Interviewer: The target is a putative bacterial DsrE/DsrF-like family protein, with this sequence: MNNRRIFLLPLLFLLFTVNYSFAQNTTTSKKMKMLVHITCGPTDPTRAALGFLVAKTALAEGHAVTLFLAGDAATLLRNAELDKVEGVGTGKLREHYEAIVKAGGRFYVSGMSAKARGVTDADLQGKPAEFAMPTVLVQLAAENDRVFTY

The starting design is a 68-residue minibinder: MTEEDKILAEFMKRHGGAVSEEDLEFIFKSFLKNKMREAGIDVDHHHHHQFERLLRRLLRRLRRLRRQ

Predicted complex (target, then binder):
């Protein structure tokens, strides 16, 4: 009679740990591909930094993230812009950028937007970034599970 | 299939139908540099002449592929 209480306690602990591990694995095992499309630039710093913040957050949660920078956002990977842009409540662009790169995020920059704004290959030096035409944006939207536009 | 063949095939899959001849070098140069960076090759500070020779050779091949 008394030995049943002793064995019951280890079994209940084991069942609790298994359920906890299963719930954690289910929550953390869902990995999605996300596209973050950003169209605002340094003149809308809160929204530009928000786009990077969302990308950083998605990467930290275990998702794969690609960013596509178009329009005025085509300037955001210039070092001067990375250092200068800070959003109200959305943080510093440079800090988000470095976290995105460390977590394996990748960038496309609209080639048309870049040429129009004087953004060149030199601005992409040492960065996981390349220029692309709109067909790449469309392909990314079709290949990804979720699209955020800022 | 060579590594150069793989590079060209990937570019054609991503860009080949939408890139004008005017923009082709600008877009492909950026693509190729990013491929070299992924492989750990510093084409931004070293190997300038070797990179430019590779770029010109691959652009000629790419233009031929686009005409077919």
């Amino acid at each position: 009679m008394n030995n049943r209480r002793i064995f019951l306690l280890p079994l209940l602990f084991l069942l609790f740990t298994v359920n906890y591990s299963f719930a954690q694995n289910t929550t953390t095992s869902k990995k999605m591909k996300m596209l973050v499309h950003i169209t605002c630039g340094p003149t809308d710093p809160t929204r530009a930094a928000l786009g990077f913040l969302v990308a950083k957050t998605a990467l930290a949660e275990g998702h794969a993230v690609t960013l596509f920078l178009a329009g005025d956002a085509a300037t955001l990977l210039r070092n001067a812009e990375l250092d200068k842009v800070e959003g109200v409540g959305t943080g510093k662009l440079r800090e988000h950028y470095e976290a995105i790169v460390k977590a394996g995020g990748r960038f496309y920059v609209s080639g048309m937007s870049a040429k129009a704004r004087g953004v060149t290959d030199a601005d992409l030096q040492g960065k996981p970034a390349e220029f692309a035409m709109p067909t790449v944006l469309v392909q990314l939207a079709a290949e990804n599970d979720r699209v955020f536009t800022y | 299939m060579t590594e150069e063949d793989k590079i060209l095939a990937e570019f054609m899959k991503r860009h080949g139908g939408a890139v004008s001849e005017e923009d082709l070098e600008f877009i492909f140069k950026s693509f190729l540099k990013n491929k070299m960076r992924e492989a750990g090759i510093d084409v931004d500070h070293h190997h300038h002449h070797q990179f430019e020779r590779l770029l010109r050779r691959l652009l000629r091949r790419l233009r031929r592929l686009r005409r077919q």

How does it sit on the target?

Designer: Mostly along its second helix. Binder F26, I27 and S30 gather around target F131, on a strand, while D23, K33 and E38 form salt bridges with target K115, D121 and R106. The first helix lies near target T135 and V136, and loop residue D44 reaches Q125 and G126. Every residue numbered above 100 belongs to the target. All structures and effects here are computed, with no experimental confirmation.

Interviewer: Take the variant S30L/R37P/D44E. What do the original residues do?

Designer: S30 rests against target E130 and F131 and hydrogen bonds to the F131 backbone. R37 touches G126, and D44 bonds to that glycine's backbone. The predicted effect is negative, with no reliable pose. Leucine lacks serine's hydroxyl and proline tends to break helices, so either could be responsible.

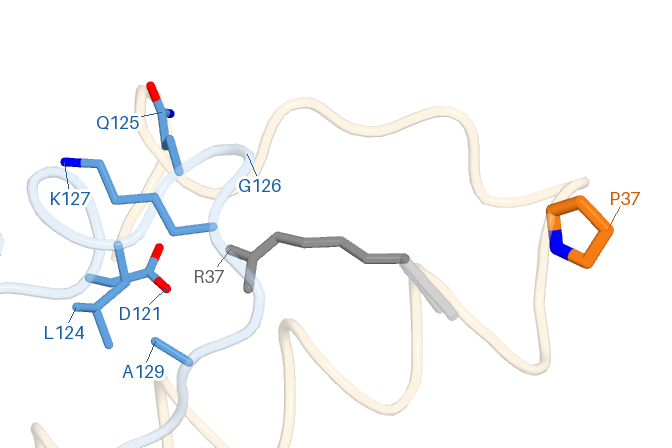
R37P overlaid on the baseline pose near target Q125, G126 and K127, with the old side chain gray, the new one orange and target residues blue. The close-ups each come from a single predicted structure, whose polar contacts are dashed; the text counts only contacts that most of the models share.

Interviewer: What about K29E/F31L/K33E, all in the second helix?

Designer: K29 and F31 only graze target D121 and E130, respectively, while K33 forms a salt bridge with D121. The calculation disfavors this variant and cannot place it confidently. Putting two carboxylates beside an aspartate probably turns attraction into repulsion, though F31L may contribute.

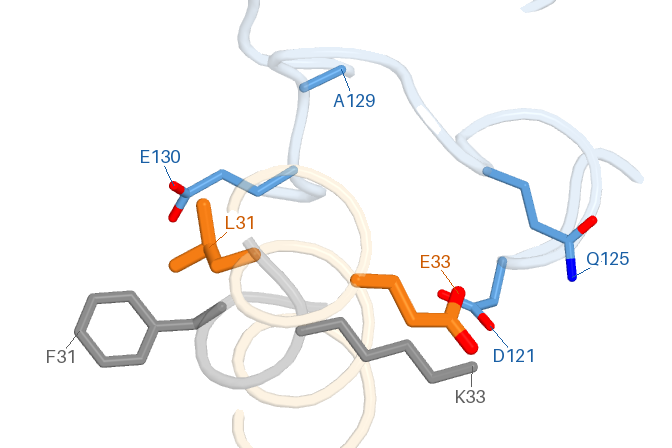
F31L and K33E overlaid on the baseline pose near target D121 and E130.

Interviewer: And S30Q on its own?

Designer: That replaces the serine bonded to the target's F131 backbone. The modelled interaction gets weaker, and the pose becomes uncertain. Glutamine can also hydrogen bond, so I infer that the geometry matters: a short hydroxyl side chain suits this close approach to the strand.

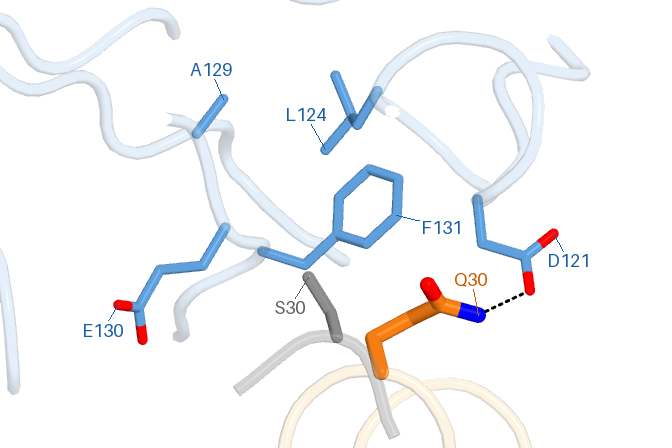
S30Q beside target A129, E130 and F131.

Interviewer: How does F26Y/E38K/D44N fare?

Designer: F26 lies against target G111, K115 and F131, E38 pairs with R106, and D44 contacts Q125 and G126. It is a predicted loss, without a dependable pose. A lysine facing R106 could be repelled, and tyrosine's hydroxyl may not fit the phenylalanine site, but the effects can't be separated.

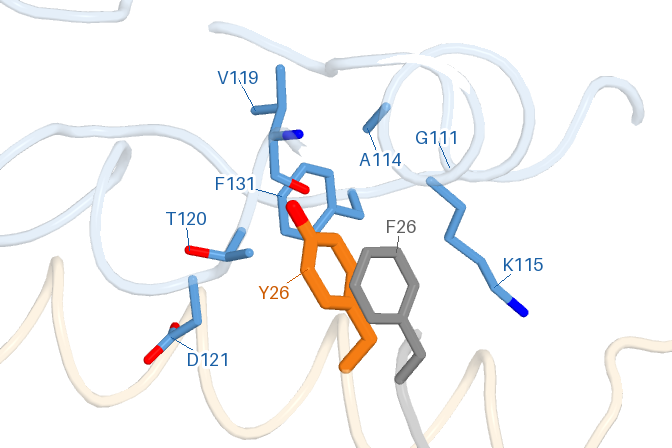
F26Y overlaid on the baseline pose among target G111, K115 and F131.

Interviewer: What happens with R14M, in the first helix?

Designer: R14 has a salt bridge with target E143 and a backbone hydrogen bond with Q139. The modelled interaction is essentially unchanged, so the starting design remains the baseline. Methionine gives up both links and leans on V136. Either that nonpolar contact compensates or the salt bridge is worth little.

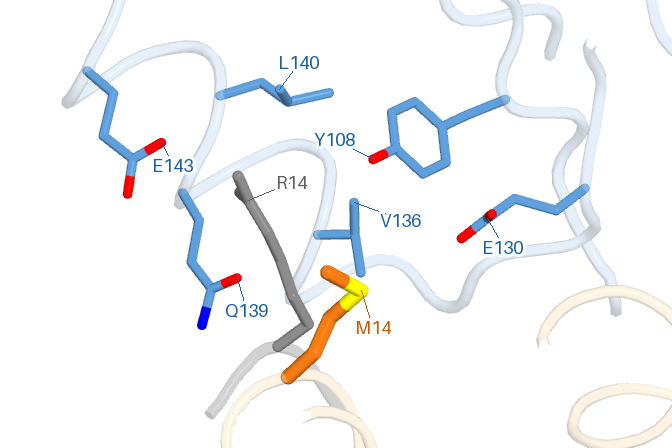
R14M near target V136, Q139 and E143.

Interviewer: Consider A18V/K33R.

Designer: A18, in the first helix, touches target T135, and K33 pairs with D121. This is a large predicted gain, and it becomes the baseline. V18 still touches T135. R33 keeps the salt bridge, adds contacts with L124 and Q125, and hydrogen bonds to the L124 backbone, while binder R37 now meets P128. Arginine's broad guanidinium group can serve several partners at once, which may explain the gain, although valine's extra bulk could share the credit.

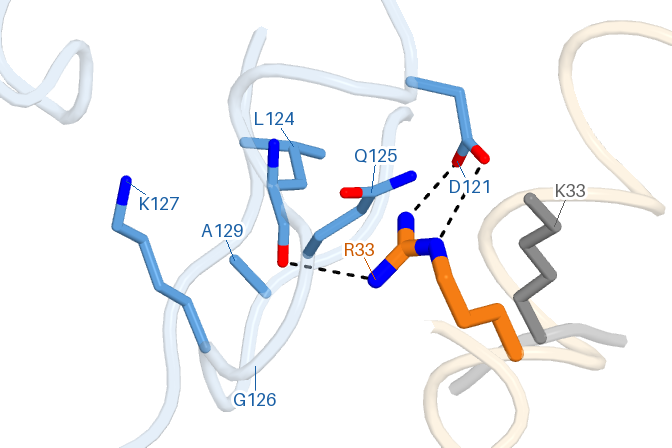
K33R beside target D121, L124 and Q125.

Interviewer: From there, what does H15F/R33K do?

Designer: H15 now hydrogen bonds to target E130 and touches A132, and R33 has the contacts just described. The modelled interaction gets much weaker, and no convincing pose emerges. Phenylalanine cannot make histidine's hydrogen bond, and lysine presumably gives up arginine's additional contacts.

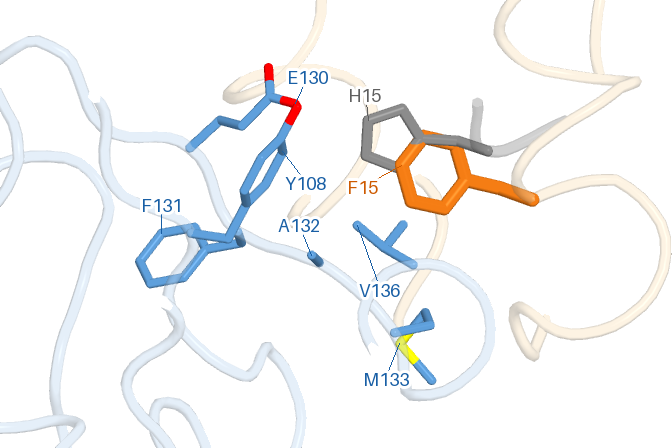
H15F near target E130, A132 and M133.

Interviewer: And F26I/S30E?

Designer: Both original residues contact target F131, with F26 also covering G111 and K115. The pair is strongly disfavored by the calculation, leaving the placement unresolved. Isoleucine loses the flat aromatic face, and glutamate puts a longer, negative side chain near target E130. Both are plausible causes.

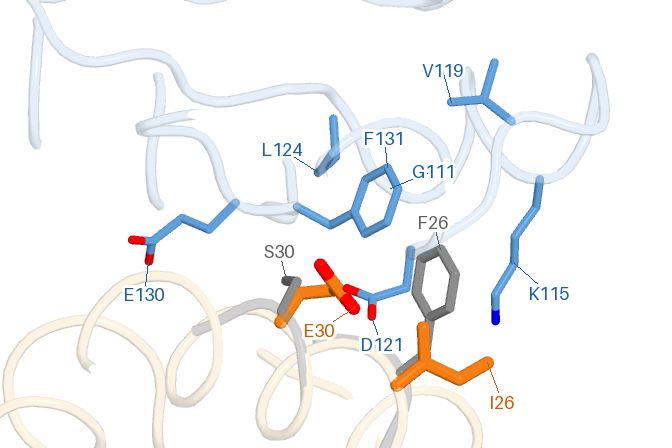
F26I and S30E overlaid on the baseline pose near target K115, E130 and F131.

Interviewer: What about R14K?

Designer: In this baseline, R14 contacts target V136, Q139 and E143. The predicted effect is neutral, and arginine stays. Lysine keeps V136 but turns to a salt bridge with E130 and a hydrogen bond with Y108. Position 14 seems to have alternative partners of similar value.

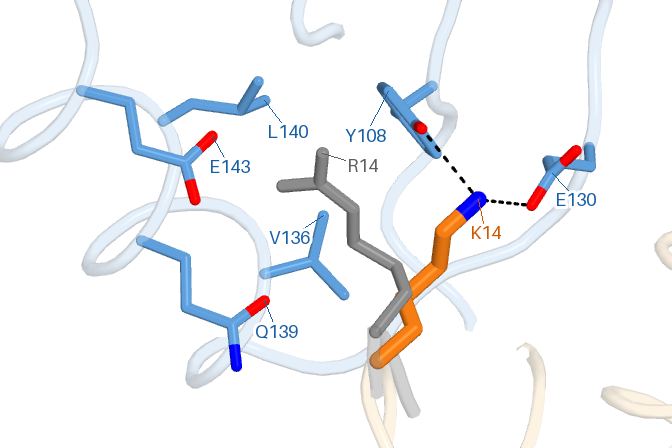
R14K among target Y108, E130, V136 and E143.

Interviewer: How about D23I/F26Y/R33Y, along the second helix?

Designer: D23 pairs with target K115, F26 sits against K115 and F131, and R33 pairs with D121. The combination is expected to hurt badly, and it yields no trustworthy pose. It removes the charges behind the salt bridges on both sides of F26, so the tyrosine at 26 cannot be blamed alone.

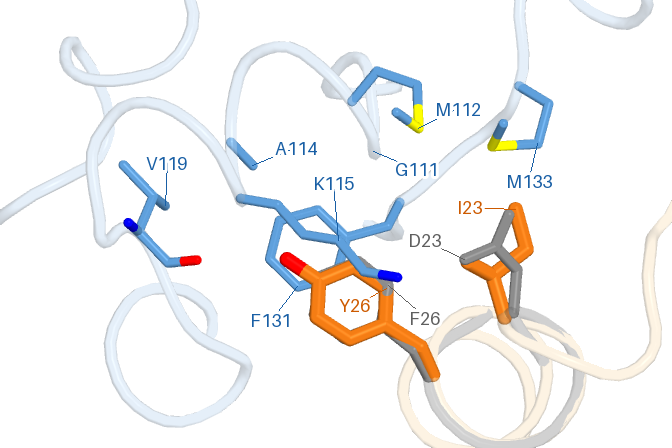
F26Y and D23I overlaid on the baseline pose near target M112, K115 and F131.

Interviewer: What do you get with I27V/F31L?

Designer: I27 covers target F131, A132 and M133, whereas F31 just brushes E130. The result is a large predicted loss, with the binder's position uncertain. Valine may leave that nonpolar patch underfilled. F31 could also support the binder's own fold, but its slight target contact explains little.

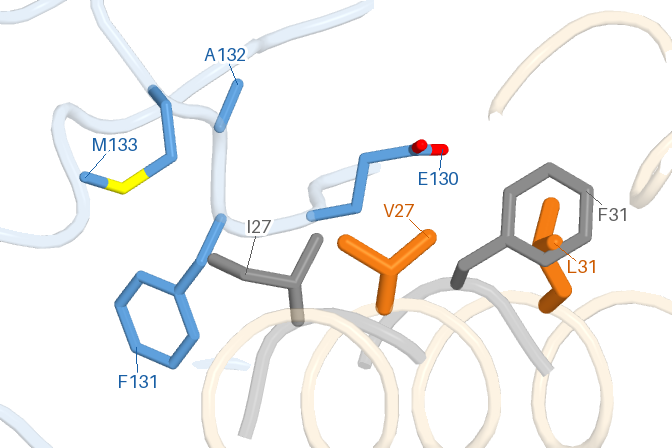
I27V and F31L overlaid on the baseline pose beside target E130, F131, A132 and M133.

Interviewer: And the single substitution H15N?

Designer: It replaces the histidine that contacts target E130 and A132. The calculation shows no real preference, so the baseline stands. Asparagine hydrogen bonds to the M133 backbone, and binder V18 and V19 also settle against M133. It looks like an even exchange of contacts.

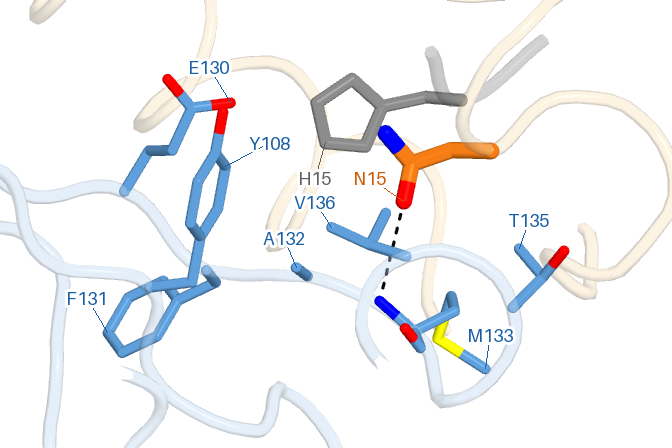
H15N near target E130, A132 and M133.

Interviewer: What if it is combined as H15N/K29R/N34Y?

Designer: Besides those H15 contacts, K29 touches target D121, and N34 touches P128 and hydrogen bonds to E130. The modelled interaction gets stronger, and all three substitutions carry forward. N15 again bonds to the M133 backbone, R29 stays against D121, and Y34 lies against R106 and P128. Elsewhere, binder E22 pairs with K115, and R14 pairs with E130 while nearing the like-charged R106.

Since H15N alone is neutral, the other two probably matter more. An aromatic ring is a good partner for both arginine and proline, but Y34 is never tested by itself.

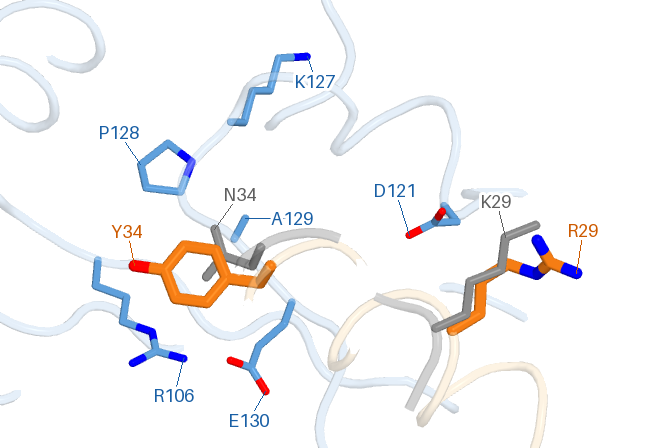
N34Y and K29R near target R106, D121 and P128.

Interviewer: Where does R29I/R37Q lead?

Designer: R29 rests on target D121, and R37 hydrogen bonds to the G126 backbone while touching K127. The predicted effect is strongly negative, and no pose is well supported. Isoleucine removes a positive charge near the aspartate, and glutamine may be too short to reach the target loop.

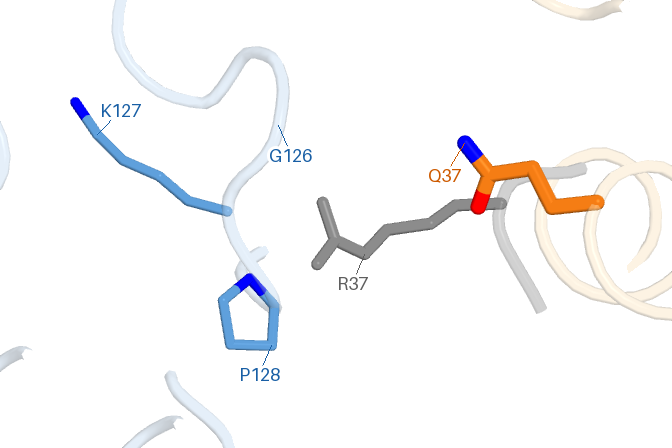
R37Q overlaid on the baseline pose beside target G126, K127 and P128.

Interviewer: What about V19L/F26W?

Designer: V19, in the loop after the first helix, touches target M133. F26 fits among G111, A114, K115 and F131. The modelled interaction weakens greatly, with no credible placement. Both side chains grow, so crowding is a reasonable guess, though I can't say at which site.

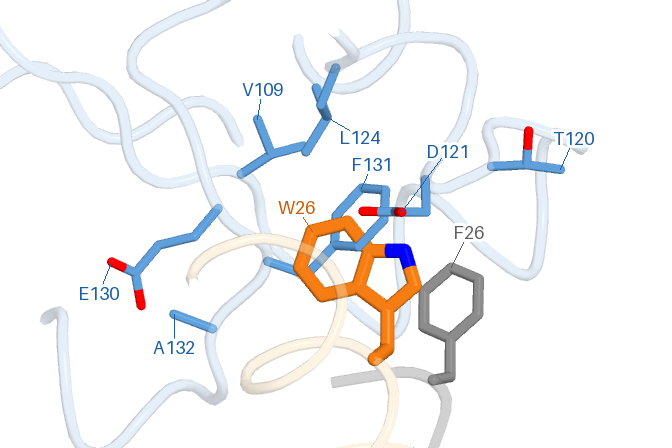
F26W overlaid on the baseline pose near target D121, L124 and F131.

Interviewer: Take R14M/D23R/I27V.

Designer: R14 currently bonds with target Y108, E130 and T135 and sits near R106. D23 touches M112 and pairs with K115, and I27 contacts G111, F131 and M133. The calculation strongly disfavors the set and settles on no pose. R14M is neutral in the starting design, so suspicion falls more on an arginine facing K115 and on the smaller residue at 27.

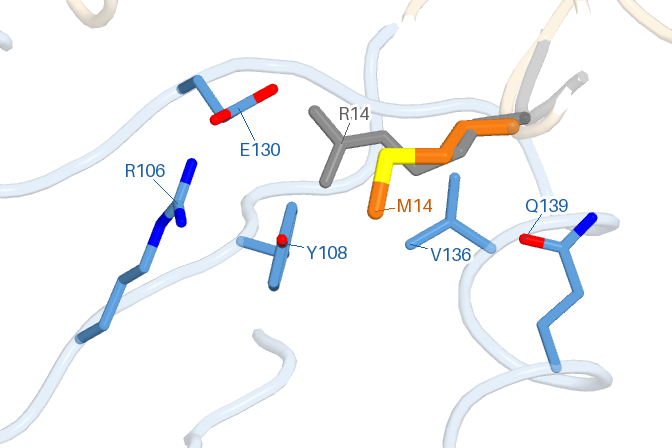
R14M overlaid on the baseline pose near target R106, Y108 and E130.

Interviewer: And I27Y alone?

Designer: That changes the isoleucine lying on target G111, F131 and M133. It is expected to help, and it becomes the baseline. Tyrosine keeps those contacts, adds A132 and hydrogen bonds to the M112 backbone. Binder R14 also leaves Y108, E130 and the like-charged R106 for Q139 and E143. The gain belongs to this substitution, probably because the ring covers the patch while its hydroxyl finds a polar partner.

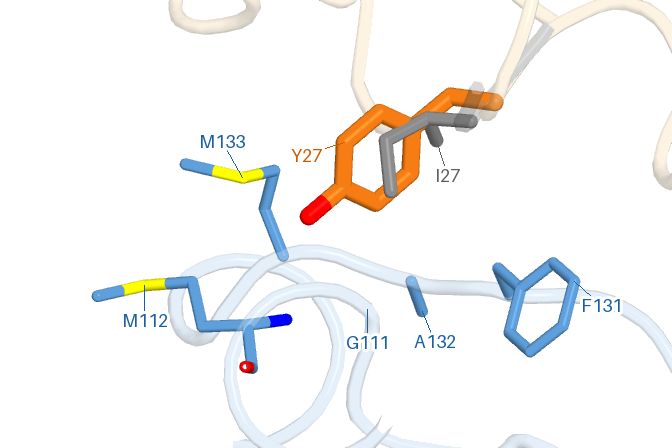
I27Y among target G111, M112, F131, A132 and M133.

Interviewer: How does Y27M/R37Y compare?

Designer: Y27 has the contacts just described, and R37 bonds to the target's G126 backbone and touches K127 and P128. The predicted effect is negative. M27 retains F131, A132 and M133 but loses G111 and the M112 hydrogen bond. Y37 lies along the same loop without bonding to it. Binder R33 and Y34 gain contacts with D121 and E130, while R14 loses Q139 and E143. The added packing apparently does not repay the lost polar links.

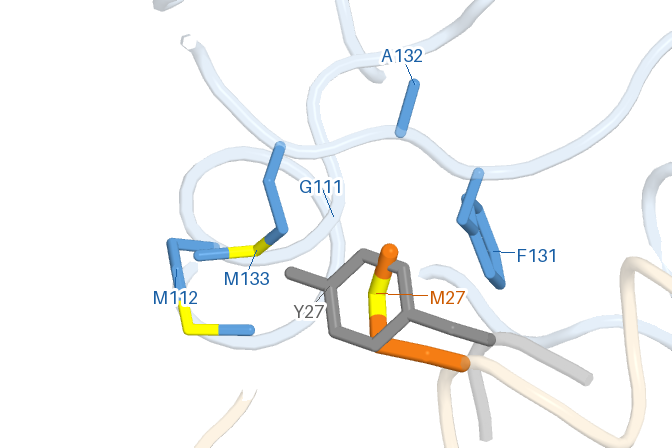
Y27M near target G111, M112, F131 and M133.

Interviewer: And Y27R/S30A/E38I?

Designer: Y27 spans the patch around target F131, S30 bonds to the F131 backbone, and E38 by now hardly reaches R106. This is a heavy predicted loss, with no secure pose. Arginine brings charge to a largely nonpolar patch. Alanine is small but has no hydroxyl, which fits the idea that size alone is not enough at 30, though neither effect is isolated.

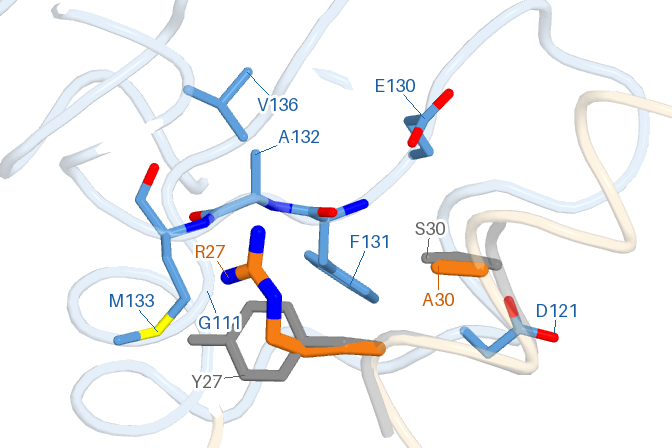
Y27R and S30A overlaid on the baseline pose near target E130, F131 and M133.

Interviewer: Which design comes out best overall?

Designer: The one carrying H15N/A18V/I27Y/K29R/K33R/N34Y. Its interface is confidently modelled, and its predicted interaction is much stronger than that of the starting design. Its sequence is: MTEEDKILAEFMKRNGGVVSEEDLEFYFRSFLRYKMREAGIDVDHHHHHQFERLLRRLLRRLRRLRRQ

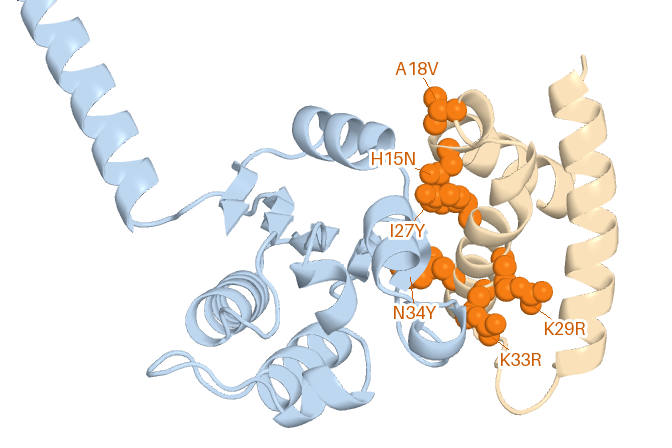
The final complex, with the target pale blue, the binder pale orange and side chains that differ from the start as orange spheres.

Interviewer: So what does this target want from a binder?

Designer: The predictions favor a helix fitted closely around target F131. That means phenylalanine at binder position 26, tyrosine at 27 to cover the nonpolar patch and reach the M112 backbone, and serine at 30 to bond to the strand. The evidence at 27 and 30 includes single substitutions, whereas F26 is only ever changed alongside other residues.

Around that center, they favor complementary charges: aspartate at 23 for target K115, and arginines at 29 and 33 near D121. Y34 lies against R106 and P128, while R37 and D44 hold the backbone of the loop at G126. In the first helix, N15 and V18 meet M133, and position 14 tolerates arginine, lysine or methionine.

The calculations argue against replacing S30, shrinking the residue at 27 or making it charged, and altering the F26 ring. They also point away from like charges facing K115 or D121, and from a helix-breaking or non-bonding residue at 37, although most of these cautions rest on combined substitutions.